A lysine juts from a helix of the target, a DUF86 domain-containing protein from Bacteroidota, and meets both a tyrosine and an aspartate of the starting antibody Fv. Around it lies a mostly helical surface of isoleucines and charged side chains. Every structure and binding outcome here comes from computation rather than experiment.

Target: MADDIKKFLQDILTCVVSIDIHLQNKRDYNLYTSNITIQRTVERELEIIGEAMNRVLLLKPDIEISFARIIVDLRNKVIHAYDAVNNDSIWKIIIKDIPILKAEVEALLKK

Starting antibody: VH: QVQLQQSGAELSKPGASVKMSCKASGYTFTDYTMHWIKQRPGQGLEWIGYISAYYGYIEYNQNFKDKATLTADKSSSTAYMELSSLTSEDSAVYYCARAYPYGDYWGQGTTLTVSS VL: DIQLTQSPSSLAVSAGDNVTMSCKSSQSLLSELTGENYLAWYQQKPGQSPKLLIYWASTRHSGVPDRFTGSGSGTDFTLTISRVQVEDLAIYYCHQDLKRDTFGGGTKLEIK

Backbone model:
Amino acid sequence: MADDIKKFLQDILTCVVSIDIHLQNKRDYNLYTSNITIQRTVERELEIIGEAMNRVLLLKPDIEISFARIIVDLRNKVIHAYDAVNNDSIWKIIIKDIPILKAEVEALLKK
Amino acid sequence: QVQLQQSGAELSKPGASVKMSCKASGYTFTDYTMHWIKQRPGQGLEWIGYISAYYGYIEYNQNFKDKATLTADKSSSTAYMELSSLTSEDSAVYYCARAYPYGDYWGQGTTLTVSS
Amino acid sequence: DIQLTQSPSSLAVSAGDNVTMSCKSSQSLLSELTGENYLAWYQQKPGQSPKLLIYWASTRHSGVPDRFTGSGSGTDFTLTISRVQVEDLAIYYCHQDLKRDTFGGGTKLEIK
């Protein structure tokens, strides 16, 4: 695997782990929605994930990551949001998409 | 090969509780949410809720919050649903389904019959 | 909760016909965050579990024949089956998961 792709995949994995830490290793929607600092930190981590994913797609457009385009589009929406991004939409990404992304990135890094 | 094997048919009396299972194989159980869906005879599909074993997170349809309890056992890759205070309205086929992004694999269904 | 209304409730056609069925949502299913419509179509043949046909309004699931086409955006969605075959006898459900999951009431397709 090219060193640049490997670096960006490692950055994605680091951000996924950081999201877990900021959510205190639990999934409490009320904690998330009541704490603006947590919300903004999670949004920033998702932005970094999206930017790194965009870089990976530029180097290897056929990479086997499910929904890579959605992850890149997430970065664009977070960057351009003037007001708070919809918490329900972010939460859905965290619960449903992040575990898959983590597993796929980890599998690619072992190659 | 992804497979979801559900527990066998149940015959129960009103007021009782029942716990049914959905054993997953062929994939990493904790990576995907597991959904439960109800279908009464000759009726449509009704979503009950889902569980993420990765996070220990559960979301319920409001109509089922006091009826269904979802749990999962990571060590056996098995999701469970318990239905309490059974009535004839609970007689249905119950499906489990793995979701990513949508229900791409479904169990064979568990038939529950509640009779007096 | 988001309500999905399917129409017609049933229809009967001859093999080889083209069929169109509708799913209307009480709220837009277009995610502001991802840009996708969170609508799926399922097929349930008699005595079987549901099978995924279409997700994100228009993306065919792996192994689904090209004659199944999903279209629409926002609140109005359509499933089209071209050159209907006898094995397409089923009930078709739309489903959304933009919010808590809901299903439409189904459209029963019969082959004359």

Numbering is sequential along each chain. Antibody residues are marked VH or VL, and unmarked residues belong to the target. The parent sequence is the best design so far.

What does VH p.Tyr100Arg + VL p.Tyr38Glu do? The VH tyrosine, in CDR-H3, lies against Ser66, Phe67 and Ile100, and the VL tyrosine, in CDR-L1, against Lys92. The calculation favors this mutant, which becomes the parent sequence. VH Arg100 keeps Phe67 and Ile100 and forms a salt bridge with Asp97, while VL Glu38 forms one with Lys92. Matching charges probably explains the gain, though neither swap is tested alone.

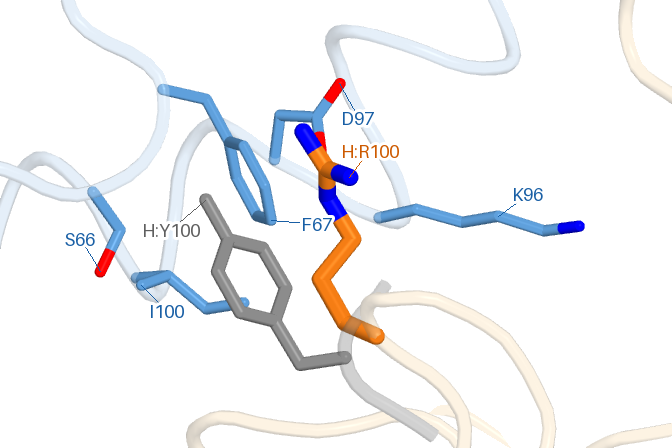
VH p.Tyr100Arg near Phe67, Asp97 and Ile100, with the old side chain gray, the new one orange and target residues blue. Each close-up shows one of several predicted models, with close polar atoms joined by dashes; the text follows the consensus of the predictions, so the two can differ.

How does VL p.Ser31Leu + VL p.Asp97Glu fare? The serine grazes Ser89, and the CDR-L3 aspartate pairs with both Lys92 and Lys96. The swaps are expected to reduce affinity and are dropped. The leucine settles against Ser89, but the glutamate bridges only to Lys96. The shorter acid may fit better between the lysines.

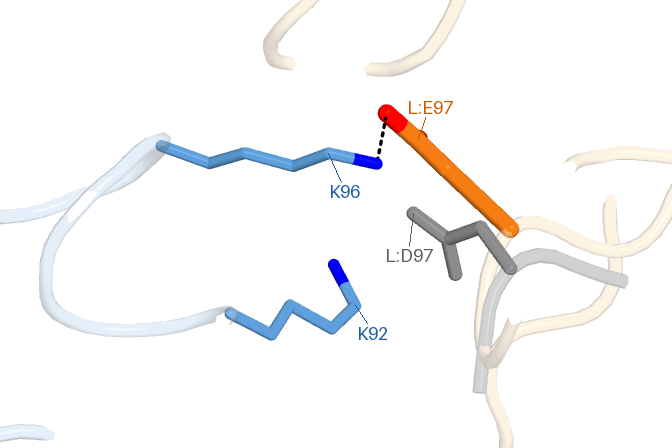
VL p.Asp97Glu with Lys92 and Lys96.

What about VH p.Asp31Ala + VH p.Tyr102Trp? The CDR-H1 aspartate skims Pro99, Ile100 and Ala103, and the tyrosine just reaches Lys92. This pair is expected to help and is carried forward. The alanine rests on Ile100, while the tryptophan finds no steady partner. Nearby, VH Tyr54 gains a hydrogen bond to Asp20 and VH Tyr55 loses one to Arg27. A methyl group plausibly suits the nonpolar patch around Ile100 better than a charge does.

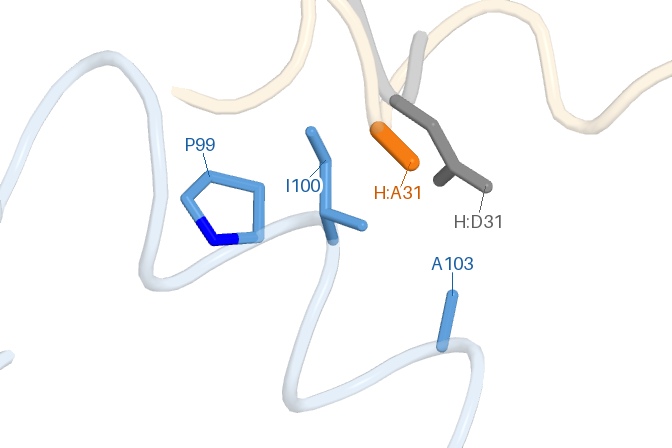
VH p.Asp31Ala beside Pro99, Ile100 and Ala103.

Does VH p.Pro101Ser + VL p.Leu33Ile shift anything? The proline sits on Phe67, and the leucine on Leu74, Ser89 and Ile90. Predicted binding is about the same, so the parent sequence stays. The serine gives up Phe67, but VH Trp102 picks it up, and the isoleucine trades Ile90 for Ile93. These exchanges may cancel out.

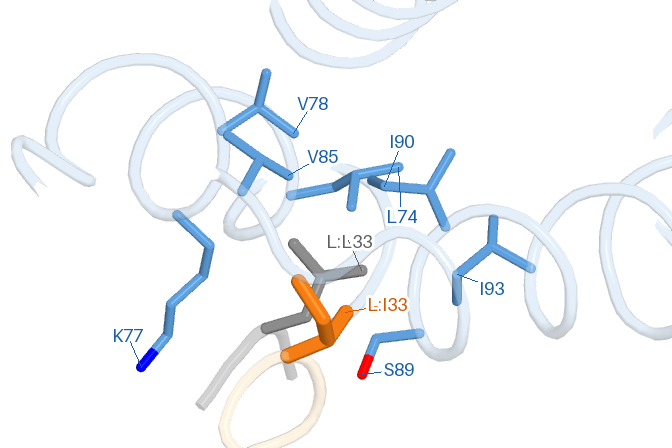
VL p.Leu33Ile among Leu74, Ser89, Ile90 and Ile93.

What happens with VL p.Glu32Asp, which shortens a CDR-L1 acid that brushes Lys77? The calculation is indifferent, and the swap is not kept. The aspartate makes only glancing contact with Lys77, Asn86 and Ser89, suggesting a peripheral position.

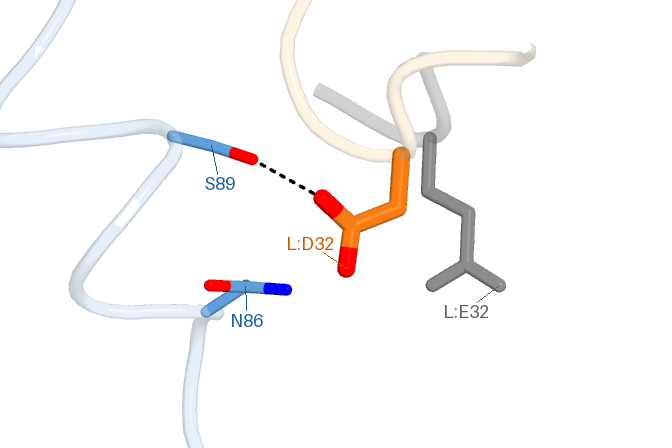
VL p.Glu32Asp near Asn86 and Ser89.

Where does VH p.Tyr32Ser + VL p.Leu98Ile lead? The CDR-H1 tyrosine covers Ile100, and the leucine lightly touches Lys92. The mutant is disfavored by the calculation and set aside. Neither new residue holds a steady contact, and VH Arg100 switches its salt bridge from Asp97 to Glu104. Losing the ring over Ile100 is a likely cost, although the VL swap may contribute.

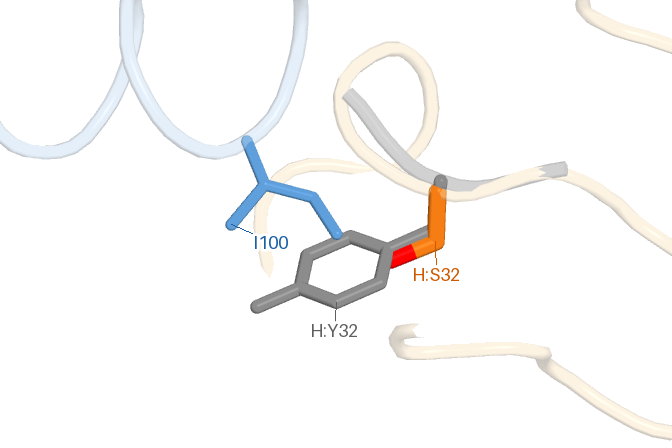
VH p.Tyr32Ser with Ile100.

What comes of VH p.Ser52Gln, at a CDR-H2 serine that scarcely reaches Ile95? It is expected to enhance affinity and joins the parent sequence. The glutamine lies against Ile95 and Pro99, and VH Tyr55 regains its hydrogen bond to Arg27, though VH Tyr54 lets go of Asp20 and Pro99. The longer side chain seems to fill space that serine leaves empty.

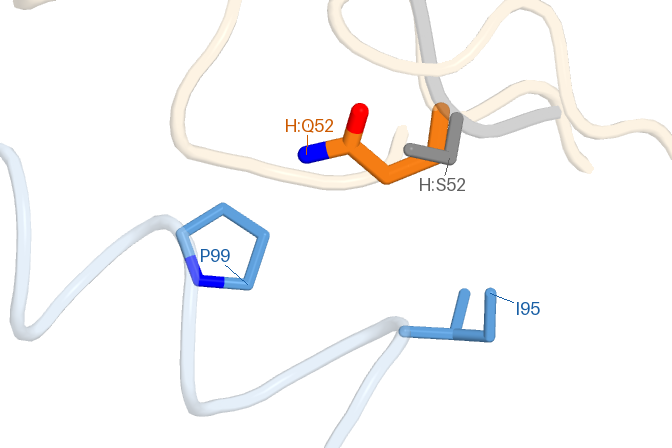
VH p.Ser52Gln beside Ile95 and Pro99.

How does VH p.Arg100Tyr + VL p.Glu32Asp compare? The arginine pairs with Asp97 and touches Ile100, but sits near the positive Lys92, while the glutamate grazes Lys77. Expected affinity holds level, and neither swap is adopted. The tyrosine again covers Ser66, Phe67 and Ile100, and the aspartate hydrogen-bonds to Ser89. Packing and relief from repulsion may offset the lost salt bridge.

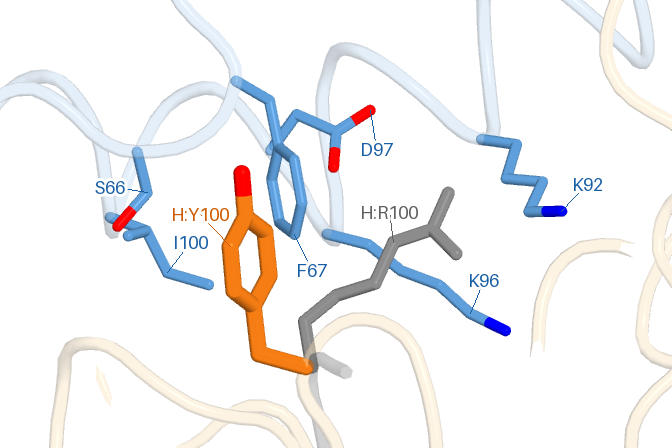
VH p.Arg100Tyr with Ser66, Phe67, Lys92, Asp97 and Ile100.

And VH p.Ala31Ser + VH p.Gln52Ser? The alanine contacts Ile100, and the glutamine Ile95 and Pro99. Together the swaps are expected to hurt, so the parent sequence stands. VH Ser31 still meets Ile100, but VH Ser52 hardly reaches Ile95, and VH Tyr55 loses its bond to Arg27. This fits the earlier benefit of glutamine, even though VH Tyr54 recovers some contacts.

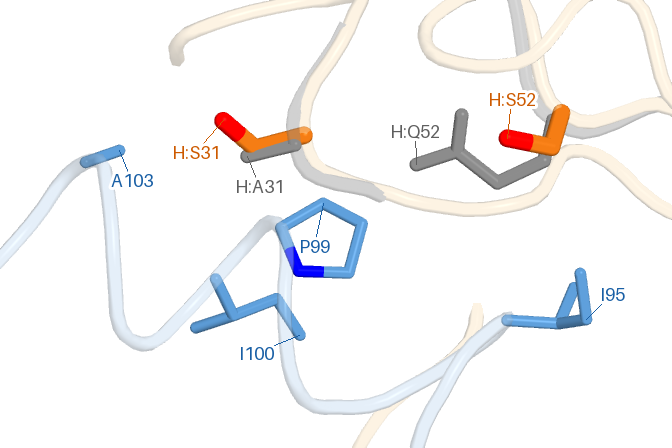
VH p.Ala31Ser + VH p.Gln52Ser near Ile95, Pro99, Ile100 and Ala103.

What follows from VH p.Tyr55Phe + VH p.Arg100Asp? The tyrosine presses on Arg27, Ile95 and Pro99 and hydrogen-bonds to Arg27 and the Ile94 backbone, while the arginine engages Asp97 and Ile100. The calculation sees little difference, and the mutant is passed over. Phenylalanine keeps the packing without the hydrogen bonds, and the aspartate has no stable contact. VH Trp102 takes up Ser66 and Phe67 as other residues release Phe67. The contacts do not readily explain why so many losses are tolerated.

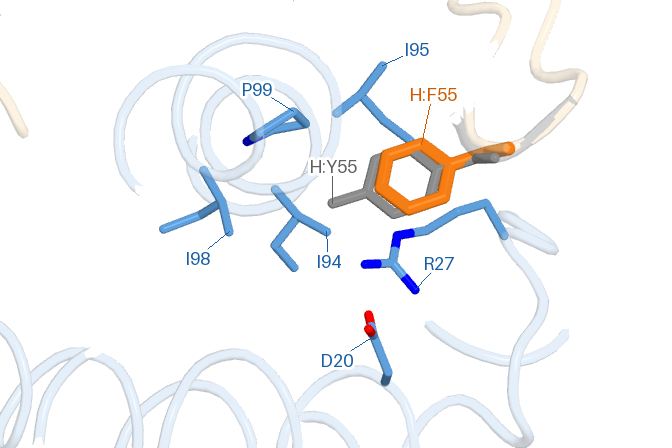
VH p.Tyr55Phe among Arg27, Ile94, Ile95 and Pro99.

What does VH p.Ala31Asp do alone, replacing the alanine on Ile100? The calculation disfavors it, and alanine stays. The aspartate only skirts Pro99, Ile100 and Ala103, and VH Arg100 slips off Ile100. This isolates a preference for alanine over aspartate, probably because a carboxylate is costly to strip of water beside nonpolar residues.

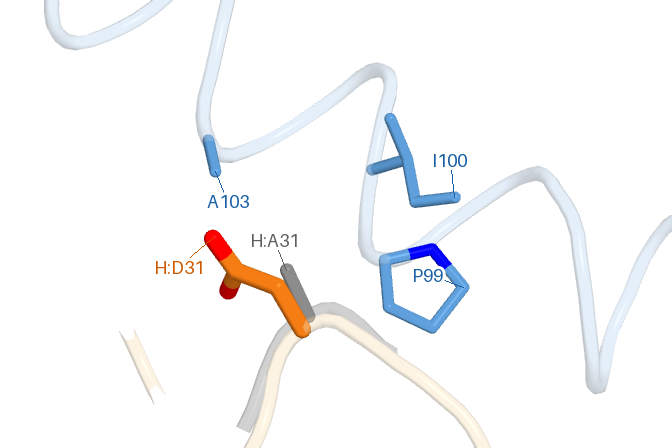
VH p.Ala31Asp with Pro99, Ile100 and Ala103.

Does VH p.Arg100Lys matter, given the arginine's contacts with Asp97 and Ile100? No real change in affinity is expected, so arginine remains. The lysine instead hydrogen-bonds to Ser66 and pairs with Glu104, apparently an even trade.

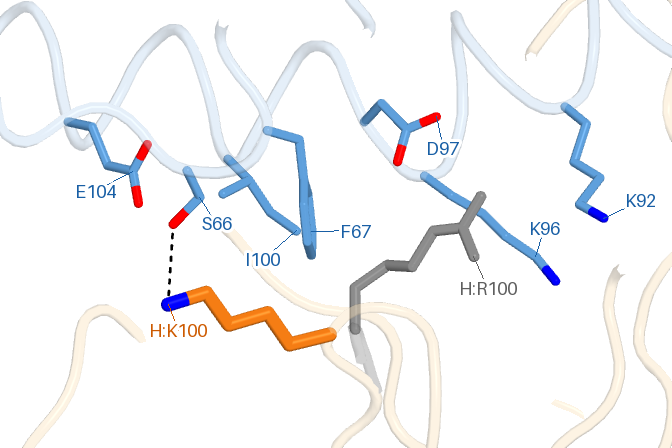
VH p.Arg100Lys near Ser66, Asp97, Ile100 and Glu104.

How about VH p.Trp102Tyr + VL p.Lys99Leu? The tryptophan has no steady contact, and the lysine only brushes Asp88. The computed result is a draw, leaving the parent sequence intact. The replacements are just as loosely engaged, so both positions probably contribute little here.

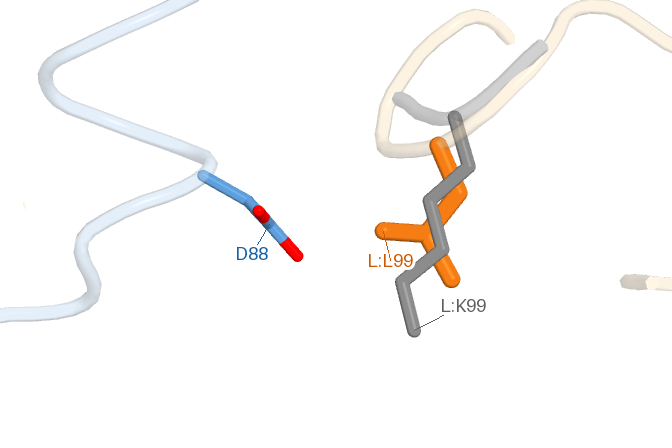
VL p.Lys99Leu beside Asp88.

What if VH p.Arg100Glu reverses the charge that pairs with Asp97, next to Ile100? Predicted binding is essentially unchanged, and the swap is left behind. The glutamate keeps Ile100 but lies near the negative Asp97. With both Lys92 and Asp97 close by, either charge may meet a mix of attraction and repulsion.

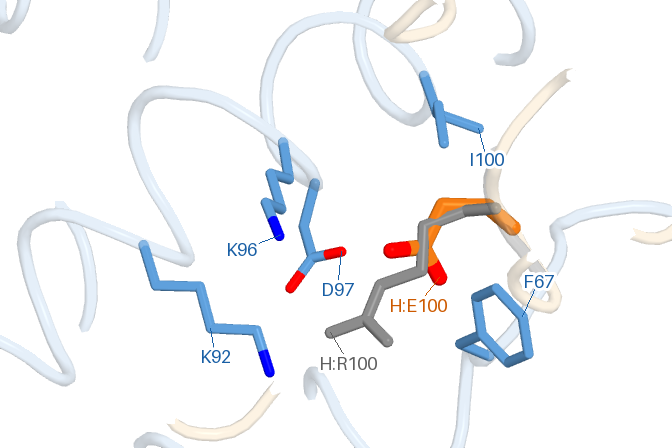
VH p.Arg100Glu with Lys92, Asp97 and Ile100.

And if VH p.Arg100Phe puts a plain ring in place of that arginine on Asp97 and Ile100? The calculation has no clear preference, and the parent sequence carries on. Phenylalanine lies on Ser66, Phe67 and Ile100 as tyrosine does, so nonpolar contact seems able to stand in for the salt bridge.

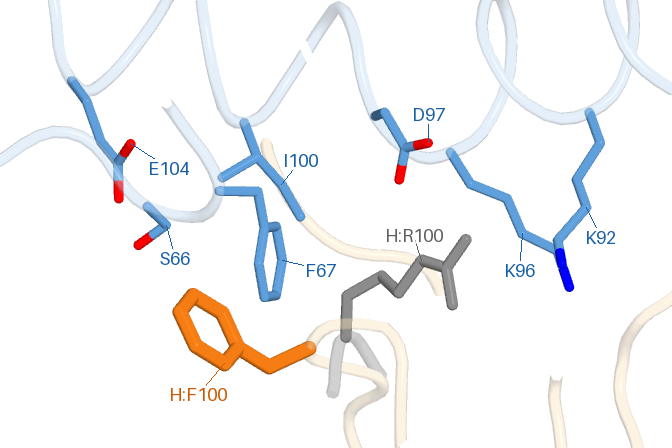
VH p.Arg100Phe near Ser66, Phe67, Asp97 and Ile100.

What is the effect of VL p.Leu33Ser + VL p.Asp97Gln? The leucine nestles against Leu74, Ser89 and Ile90, and the aspartate bridges Lys92 and Lys96. This mutant is expected to reduce affinity and is discarded. The serine offers only a hydrogen bond to Ser89, and the glutamine keeps a backbone hydrogen bond with Lys92 but neither salt bridge. Lost packing, lost charge pairing or both could be responsible.

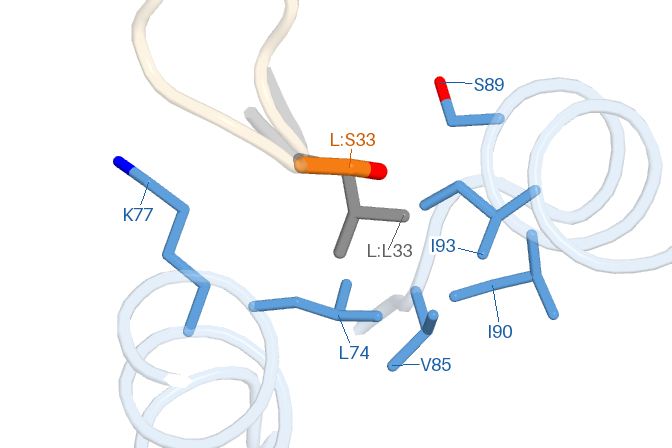
VL p.Leu33Ser among Leu74, Ser89 and Ile90.

How does VH p.Tyr50Ile + VL p.Tyr55Arg turn out? The CDR-H2 tyrosine leans on Ile95 and Lys96, and the VL framework tyrosine grazes Phe67. The pair is expected to hurt and is not retained. The isoleucine only just reaches Lys96, the arginine stays marginal at Phe67, and VH Tyr55 loses its bond to the Ile94 backbone. Isoleucine may be too short to replace the ring, though the swaps are not separated.

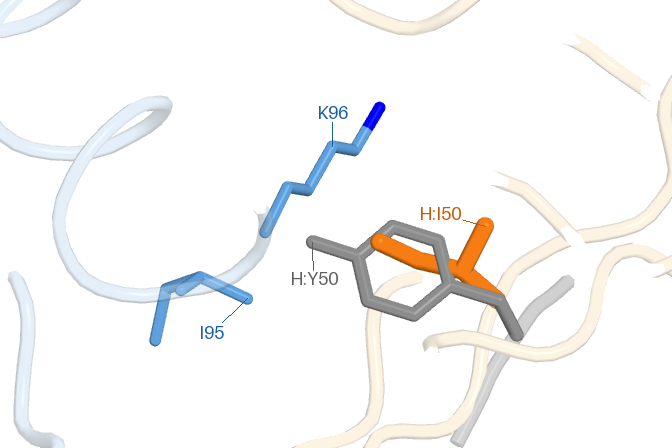
VH p.Tyr50Ile with Ile95 and Lys96.

The best design overall is VH p.Asp31Ala + VH p.Ser52Gln + VH p.Tyr100Arg + VH p.Tyr102Trp + VL p.Tyr38Glu. The calculation favors it over the start by a wide margin and models its interface with confidence.

Final antibody: VH: QVQLQQSGAELSKPGASVKMSCKASGYTFTAYTMHWIKQRPGQGLEWIGYIQAYYGYIEYNQNFKDKATLTADKSSSTAYMELSSLTSEDSAVYYCARARPWGDYWGQGTTLTVSS VL: DIQLTQSPSSLAVSAGDNVTMSCKSSQSLLSELTGENELAWYQQKPGQSPKLLIYWASTRHSGVPDRFTGSGSGTDFTLTISRVQVEDLAIYYCHQDLKRDTFGGGTKLEIK

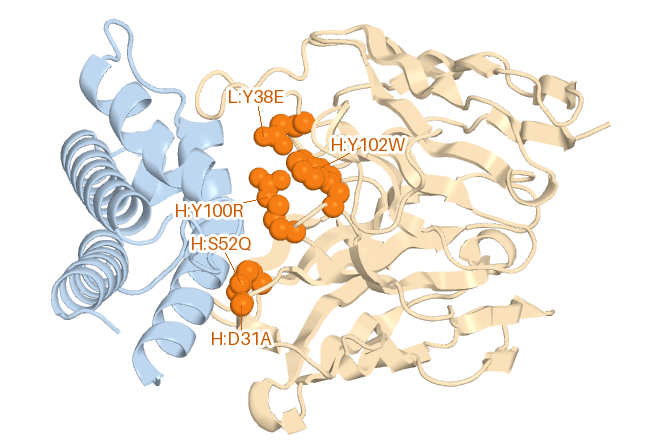
The final complex, with the target pale blue, the antibody pale orange and side chains that differ from the start as orange spheres.

So what does this target want? The predictions favor acids facing its lysines: VL Asp97 at Lys92 and Lys96, and VL Glu38 at Lys92. Over Ile95, Pro99 and Ile100 they favor uncharged packing, most clearly from the small VH Ala31 and the longer VH Gln52, and probably from the rings of VH Tyr32 and VH Tyr50. Aromatics at VH 55 and VH 57 cover Arg27 and Ile95, VL Trp56 covers Phe67 and Ile70, and a branched hydrophobe at VL 33 meets Leu74. VH 100 tolerates aromatic, positive and negative side chains alike.

The predictions argue against aspartate at VH 31 and serine at VH 52. On the evidence of paired swaps, they also discourage lengthening or neutralizing VL Asp97, and shrinking VH Tyr32, VH Tyr50 or VL Leu33.